Worked Example: Refining a Minibinder Against a CoA-Binding Domain Protein

The target is a CoA-binding domain-containing protein from Archaea, and the sequence used may be one domain of it.

Target sequence: MILDKPAMIKDLLEKSKTIAVVGMSPNPERDSNKVGKYLIDIGYNVIPVNPTVTEIYGKKTYPSILDIPRDVKIDIVDIFRNPEASKEVVLQAPSLHPKAVWLQLGAESPDVIKTALSENLNVVYGICIMETHKKVSSDTFFSI

Starting binder sequence: MLSPEELAARMDELSKLIMKYKDKDRERTRQLVAQFRQALLEFEEQVGDDPELQEDLQIYKAFAKRFKGKFFESEEEFEAFFQQQRQLQQ

Every structure and every binding outcome below was computed from models, not measured, and should be read as a prediction.

1. The first step tried I59L on the starting design. I59 sat on the binder's third helix, where it packed against the target's I2, P110 and I113, a greasy patch formed by a loop residue and two helix residues. Set against the incumbent, here the starting design, the I59L variant was predicted to be a far weaker binder of the target. The model no longer gave a placement that could be trusted, so no new contacts can be described. Leucine is as oily as isoleucine and has the same number of atoms, so the likely problem was the shape of the side chain rather than its polarity. The starting design remained the incumbent.

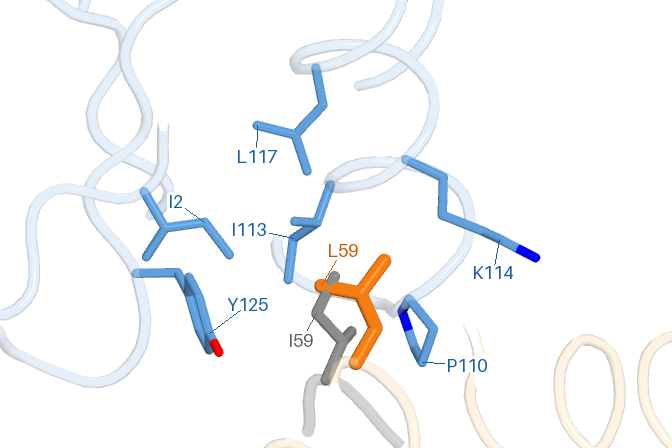
Close-up of I59L, with the old side chain in gray, the new one in orange and the target's I2, P110, I113, K114, L117 and Y125 in blue. In every panel, a dashed line is a polar contact in that particular model; only those that persist from model to model count as bonds in the text.

2. The next step tried D12S, again on the starting design. D12, on the binder's first helix, formed a salt bridge with the target's K114, while also lying against the target's D111, which carries the same negative charge. The prediction was that D12S weakened binding severely. Here too the modelled complex lost any dependable arrangement. Serine has no charge with which to hold K114, and the inference is that this attraction was worth more than the relief of moving a negative charge away from D111. The starting design stayed in place.

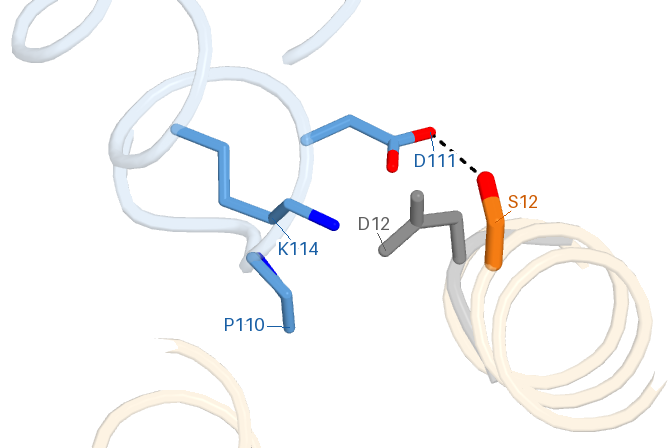
Close-up of D12S beside the target's P110, D111 and K114.

3. This step joined two changes, M19F + A62H, on the starting design. M19, on the first helix, packed against the target's P83 and G106. A62, on the third helix, made only marginal contact with the target's Y125. Together the changes were predicted to help binding, and the double variant became the incumbent. F19 kept P83 and G106 and also reached the target's E108 and S109, while H62 packed on Y125 and hydrogen-bonded to E108. Both new side chains were larger and made more contacts than the old ones, which probably contributed, but this step could not divide the credit between them.

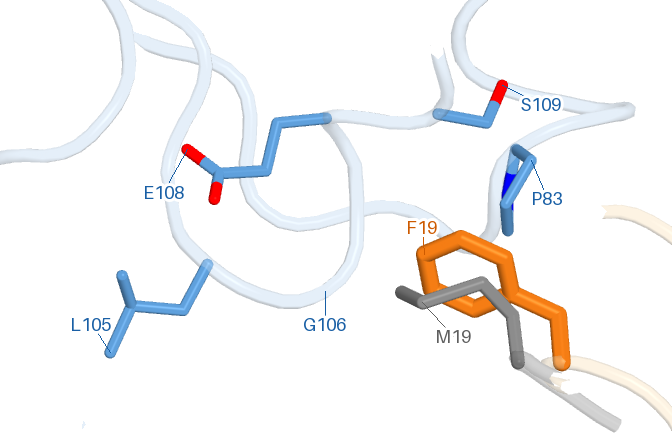
Close-up of M19F, one of the two changes in this step, with the target's P83, L105, G106, E108 and S109.

4. The new incumbent was then given H62A, returning that position to alanine while keeping F19. H62 had been packing on the target's Y125 and hydrogen-bonding to its E108. As for H62A, the binder was predicted to end up binding worse. A62 still lay against Y125, but the hydrogen bond to E108 was gone, and the binder's placement shifted somewhat. With F19 held constant, this suggests that the histidine accounted for at least part of the previous gain, probably through its polar contact with E108. H62 was retained.

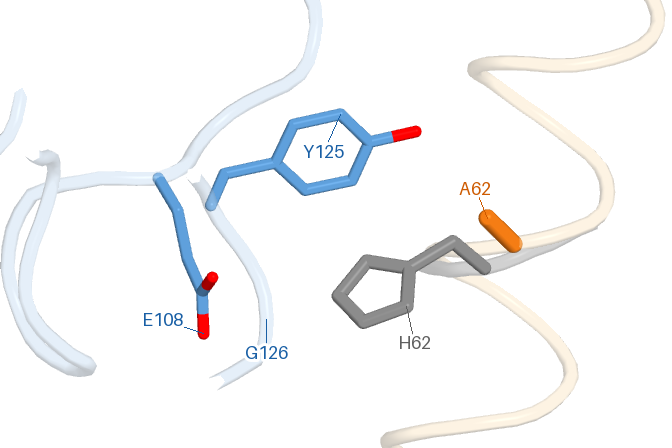
Close-up of H62A near the target's E108, Y125 and G126.

5. Two changes on the third helix came next, D56E + F63Y. D56 lay at the edge of contact with the target's K114, and F63 packed on the target's P110. As far as binding the target went, the pair was predicted to be neutral. E56 formed a salt bridge with K114, and Y63 packed on S109, P110, I113 and Y125, with its backbone hydrogen-bonding to Y125. The placement moved, however: D12 lost its salt bridge with K114, and F19 gave up P83 and S109 while gaining L105. The new contacts may simply have been paid for by the lost ones. The pair was not carried forward.

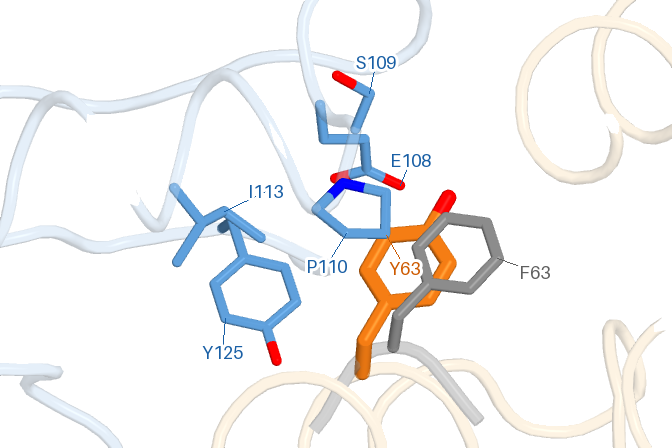
Close-up of F63Y, with the old binder laid onto the new pose, beside the target's E108, S109, P110, I113 and Y125.

6. This step tried R66E. R66, further along the third helix, packed on the target's L105 and E108 and formed a salt bridge with E108. Following R66E, the binder was predicted to hold the target about as tightly as the incumbent. E66 made no steady contact with the target. Replacing a positive charge with a negative one opposite E108 would ordinarily be expected to cost something, and the contacts do not explain why it did not. The incumbent was unchanged, with R66 in place.

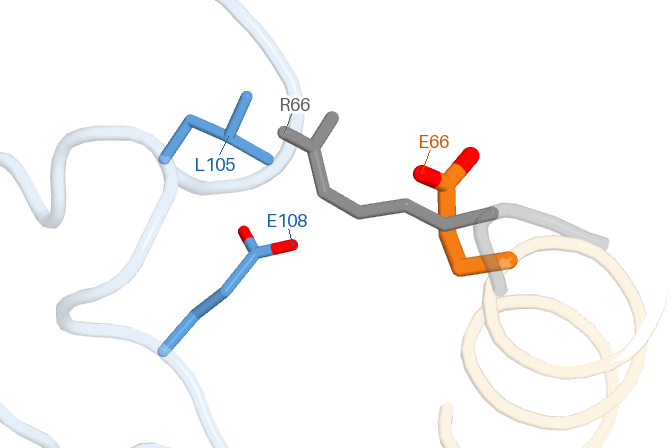
Close-up of R66E with the target's L105 and E108.

7. Another pair followed, E55N + I59E. E55, on the third helix, only grazed the target's I2 and L117, whereas I59 packed firmly on I2, P110 and I113. Set against the incumbent, the double variant was predicted to be a much weaker binder of the target. No reliable placement was left from which to read contacts. A charged glutamate facing the oily patch around I2 and I113 is a plausible cause, but the two changes were not separated, so the loss belongs to the pair. Both original residues were kept.

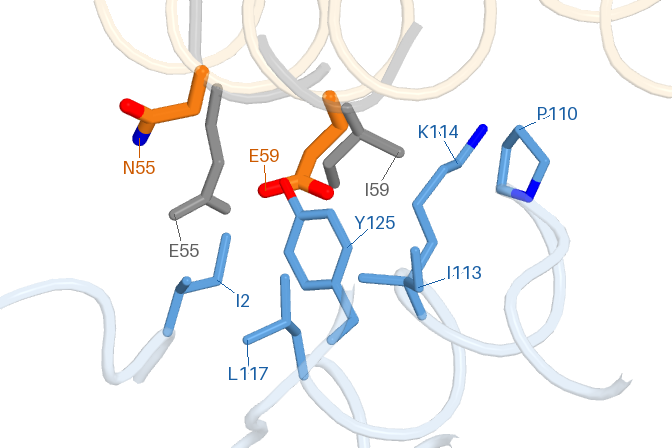
Close-up of I59E + E55N, with the variant laid onto the earlier design's pose, near the target's I2, P110, I113, K114, L117 and Y125.

8. Position 59 was then tested alone with I59P. The isoleucine still packed on the target's I2, P110 and I113. The I59P change was predicted to hurt binding badly. The model again failed to settle on a credible complex. Proline is a poor fit within a helix, so the change probably disturbed the third helix itself as well as removing the isoleucine side chain. The incumbent stood.

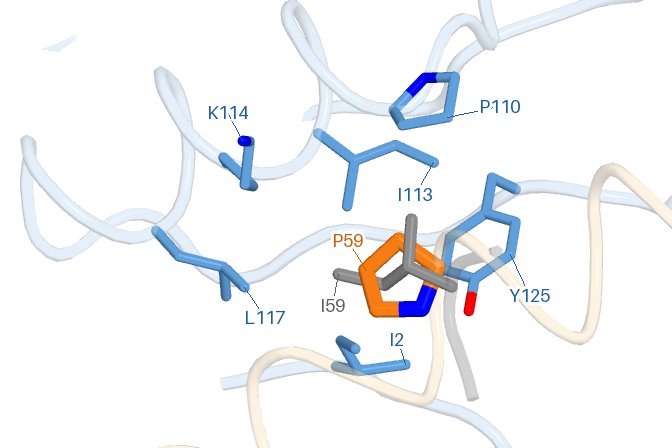
Close-up of I59P with the target's I2, P110, I113, K114, L117 and Y125.

9. This step combined F19T + H62N, altering both positions that had been changed in step 3. F19 packed on the target's P83, G106, E108 and S109, and H62 packed on Y125 and hydrogen-bonded to E108. The prediction was that this pair weakened binding. T19 kept only P83, and N62 hydrogen-bonded to Y125 instead of E108. The placement shifted, with D12 packing on D111, K16 forming a salt bridge with D111, E55 packing on L117, and R66 losing L105. The smaller side chain at 19 and the lost bond to E108 may both have mattered, but the step did not separate them. F19 and H62 stayed.

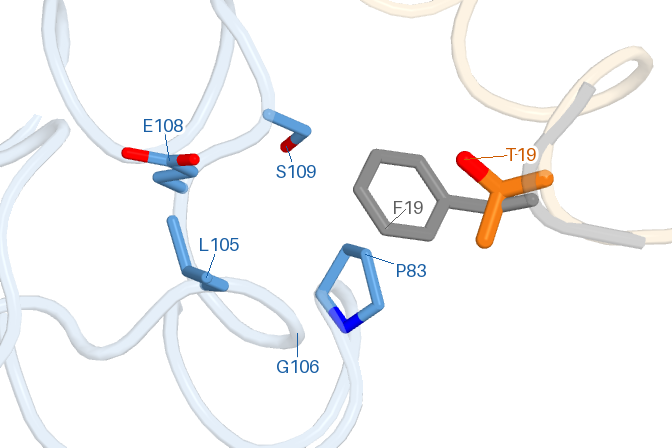
Close-up of F19T, one of the two changes in this step, with the target's P83, L105, G106, E108 and S109.

10. A single change, E55Q, was made to the incumbent. E55 made only slight contact with the target's I2 and L117. As for E55Q, the binder was predicted to end up binding better, and the variant became the incumbent. Q55 now packed on I2. Glutamine is close to glutamate in size but carries no charge, so it probably sat more comfortably beside oily neighbors.

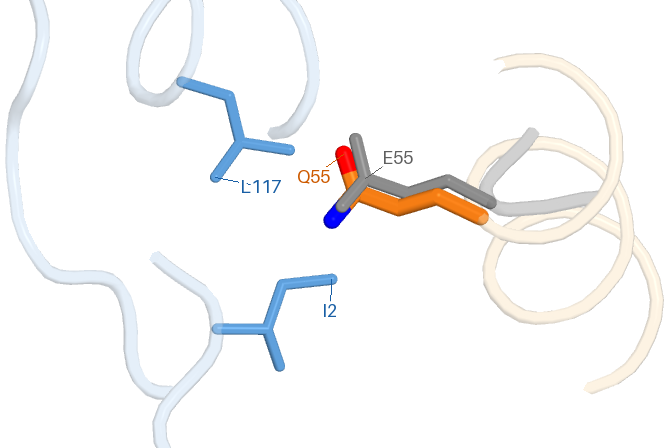
Close-up of E55Q near the target's I2 and L117.

11. With Q55 in place, the next step tried F63L. F63 packed on the target's P110. As far as binding the target went, F63L was predicted to be highly detrimental. The modelled complex lost its dependable placement. Leucine is oily too, but it lacks the flat aromatic ring, and that ring was probably what suited the proline. F63 was kept.

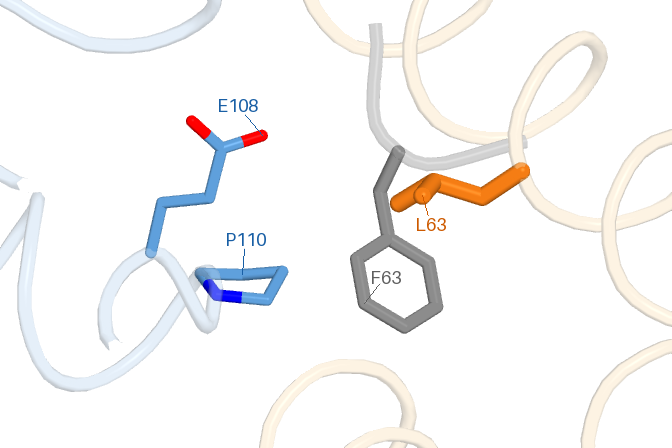
Close-up of F63L, with the variant laid onto the earlier design's pose, beside the target's E108 and P110.

12. This step tried D56Y. D56 packed on the target's K114, to which it offered an opposite charge. Following D56Y, the binder was predicted to hold the target more tightly, and the variant became the incumbent. Y56 packed on the same lysine, so the list of contacts barely changed. One likely reason is that the larger aromatic side chain covered more of K114 than the short aspartate could.

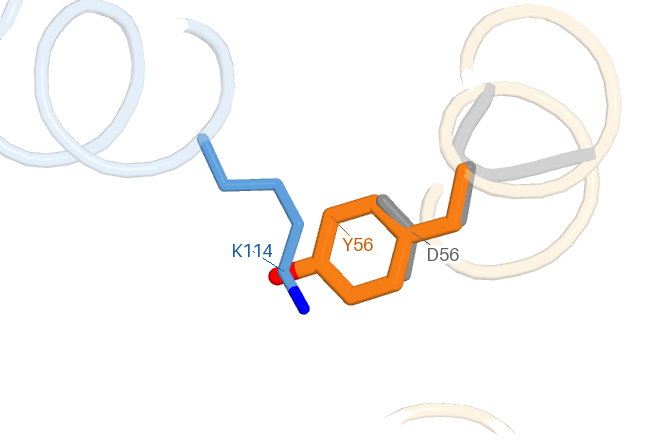
Close-up of D56Y with the target's K114.

13. The updated incumbent was given Y60W. Y60, on the third helix, packed on the target's P110 and hydrogen-bonded to K114. Set against the incumbent, the Y60W variant was predicted to be a far weaker binder of the target. W60 still packed on P110 but no longer bonded to K114, and the binder shifted. Y56 gained P110, and I59 gained K114 and L117, while D12 lost its salt bridge with K114 and S15 lost P110. The bulkier tryptophan probably forced this rearrangement, at the expense of polar contacts with K114. Y60 was retained.

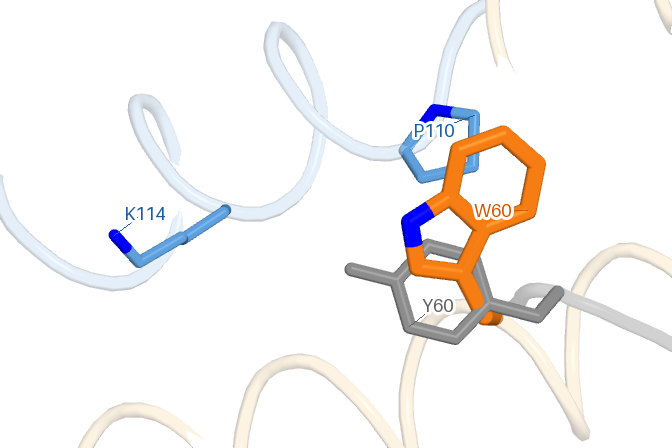
Close-up of Y60W beside the target's P110 and K114.

14. Position 59 was revisited with I59F. I59 packed, as before, on the target's I2, P110 and I113. The prediction was that I59F weakened binding severely. No trustworthy arrangement emerged. Phenylalanine is oily but larger than isoleucine, so it was probably too big for the space available. The incumbent did not change.

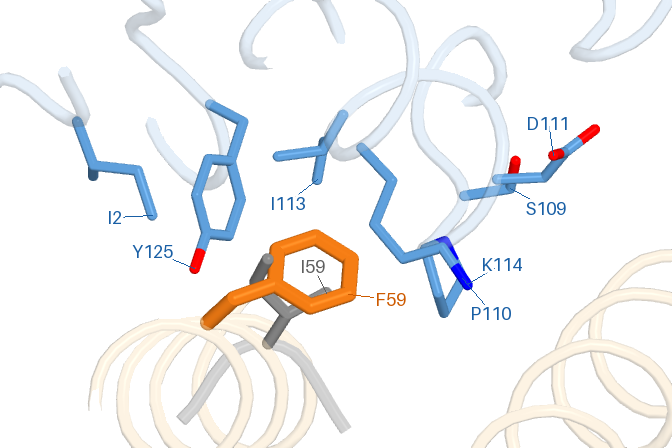
Close-up of I59F with the target's I2, S109, P110, D111, I113, K114 and Y125.

15. The same residue was then changed by I59V, a trim of one carbon from the side chain that packed on I2, P110 and I113. The I59V change was predicted to hurt binding, though less drastically than the other replacements at this position. V59 kept P110 and I113 and touched Y125, but lost I2. Valine resembles isoleucine in shape but is shorter, which probably explains the lost reach to I2. I59 stayed.

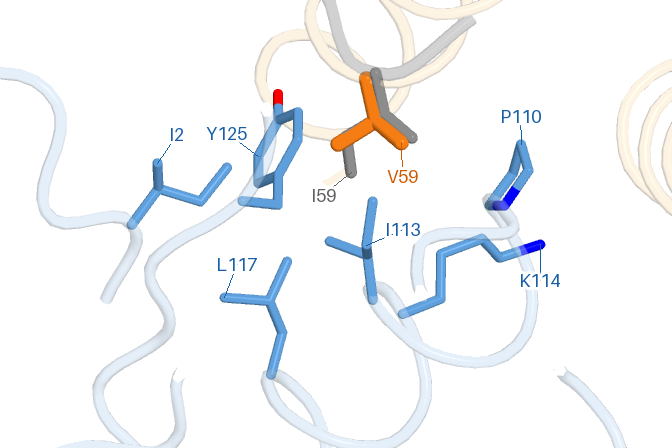
Close-up of I59V near the target's I2, P110, I113, K114, L117 and Y125.

16. This step tried H62V. H62 packed on the target's Y125 and hydrogen-bonded to E108. As for H62V, the binder was predicted to end up binding worse. V62 still packed on Y125 but could not replace the hydrogen bond. As with alanine earlier, keeping the contact with Y125 was not enough, which again points to the polar contact with E108. H62 was kept.

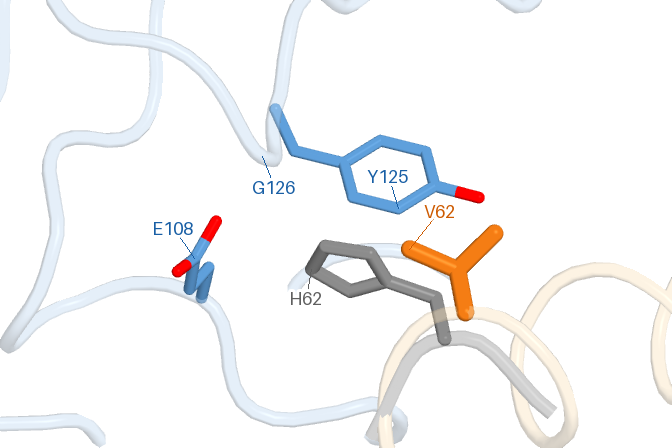
Close-up of H62V with the target's E108, Y125 and G126.

17. Next came F19S. F19, on the first helix, packed on the target's P83, G106 and S109. As far as binding the target went, F19S was predicted to be detrimental. S19 made only a faint contact with P83. Serine is small and polar, so it probably left much of this surface uncovered. The incumbent kept F19.

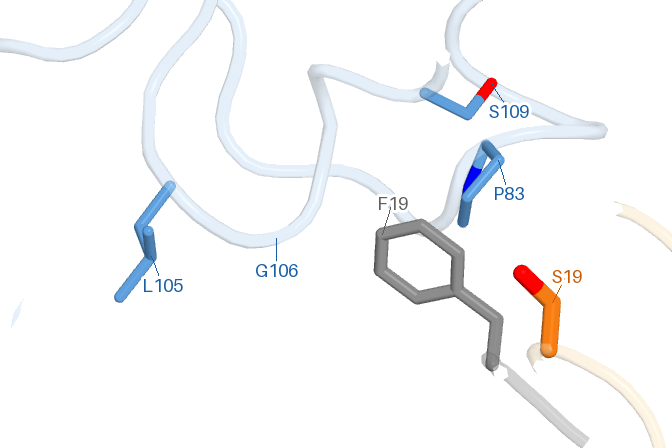
Close-up of F19S beside the target's P83, L105, G106 and S109.

18. This step tried F63R. F63 packed on the target's P110. Following F63R, the binder was predicted to hold the target far less tightly. The model offered no placement firm enough to interpret. Arginine is long and charged and has no aromatic ring, so it was probably a poor substitute against the proline. The change was rejected.

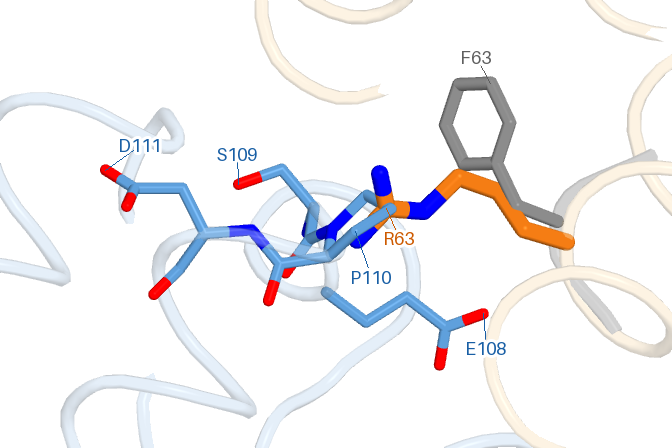
Close-up of F63R, with the variant laid onto the earlier design's pose, near the target's E108, S109, P110 and D111.

The best design was therefore the incumbent from step 12, which carries M19F, A62H, E55Q and D56Y. It was predicted to bind far better than the starting design.

Final binder sequence: MLSPEELAARMDELSKLIFKYKDKDRERTRQLVAQFRQALLEFEEQVGDDPELQQYLQIYKHFAKRFKGKFFESEEEFEAFFQQQRQLQQ

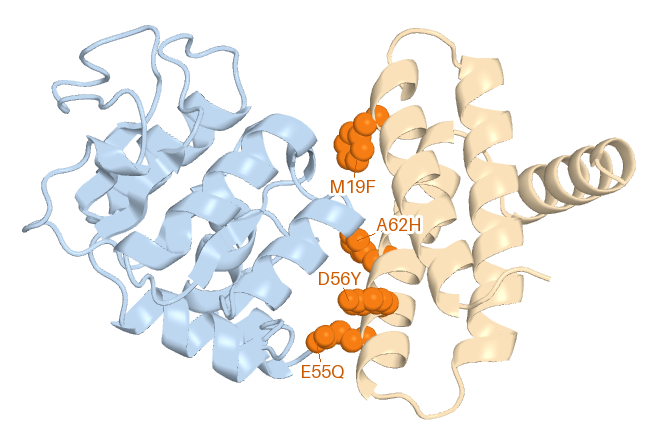
The whole final complex, with the target in pale blue, the binder in pale orange and the side chains that differ from the start shown as orange spheres.

What the predictions favor against this target is a two-helix surface with an oily center and well-placed polar contacts around it. Position 59 is the most thoroughly tested: isoleucine suits the patch of I2, P110 and I113, valine is a weaker substitute, and leucine, phenylalanine and proline are best avoided, as probably is glutamate, which was tried only alongside another change. Position 63 wants an aromatic ring against P110. Phenylalanine serves, and tyrosine was tolerated in a pair, but leucine and arginine were not. Position 60 favors tyrosine, which packs on P110 and bonds to K114, over the bulkier tryptophan.

On the first helix, position 12 favors an acidic residue that can pair with K114, despite the nearby D111. Position 19 favors a large oily side chain over P83 and G106, and serine there was costly. Phenylalanine's advantage over methionine was never tested alone.

Position 62 favors histidine, which reaches E108 as well as Y125. Position 55 favors uncharged glutamine beside I2 and L117, and position 56 favors tyrosine over aspartate against K114. Position 66 looks permissive: arginine pairs with E108 in the model, yet its loss carried no clear predicted penalty. The broader advice is to preserve the close fit at 59, 60 and 63, and to look for gains at the edges, where a side chain is making less contact than it could.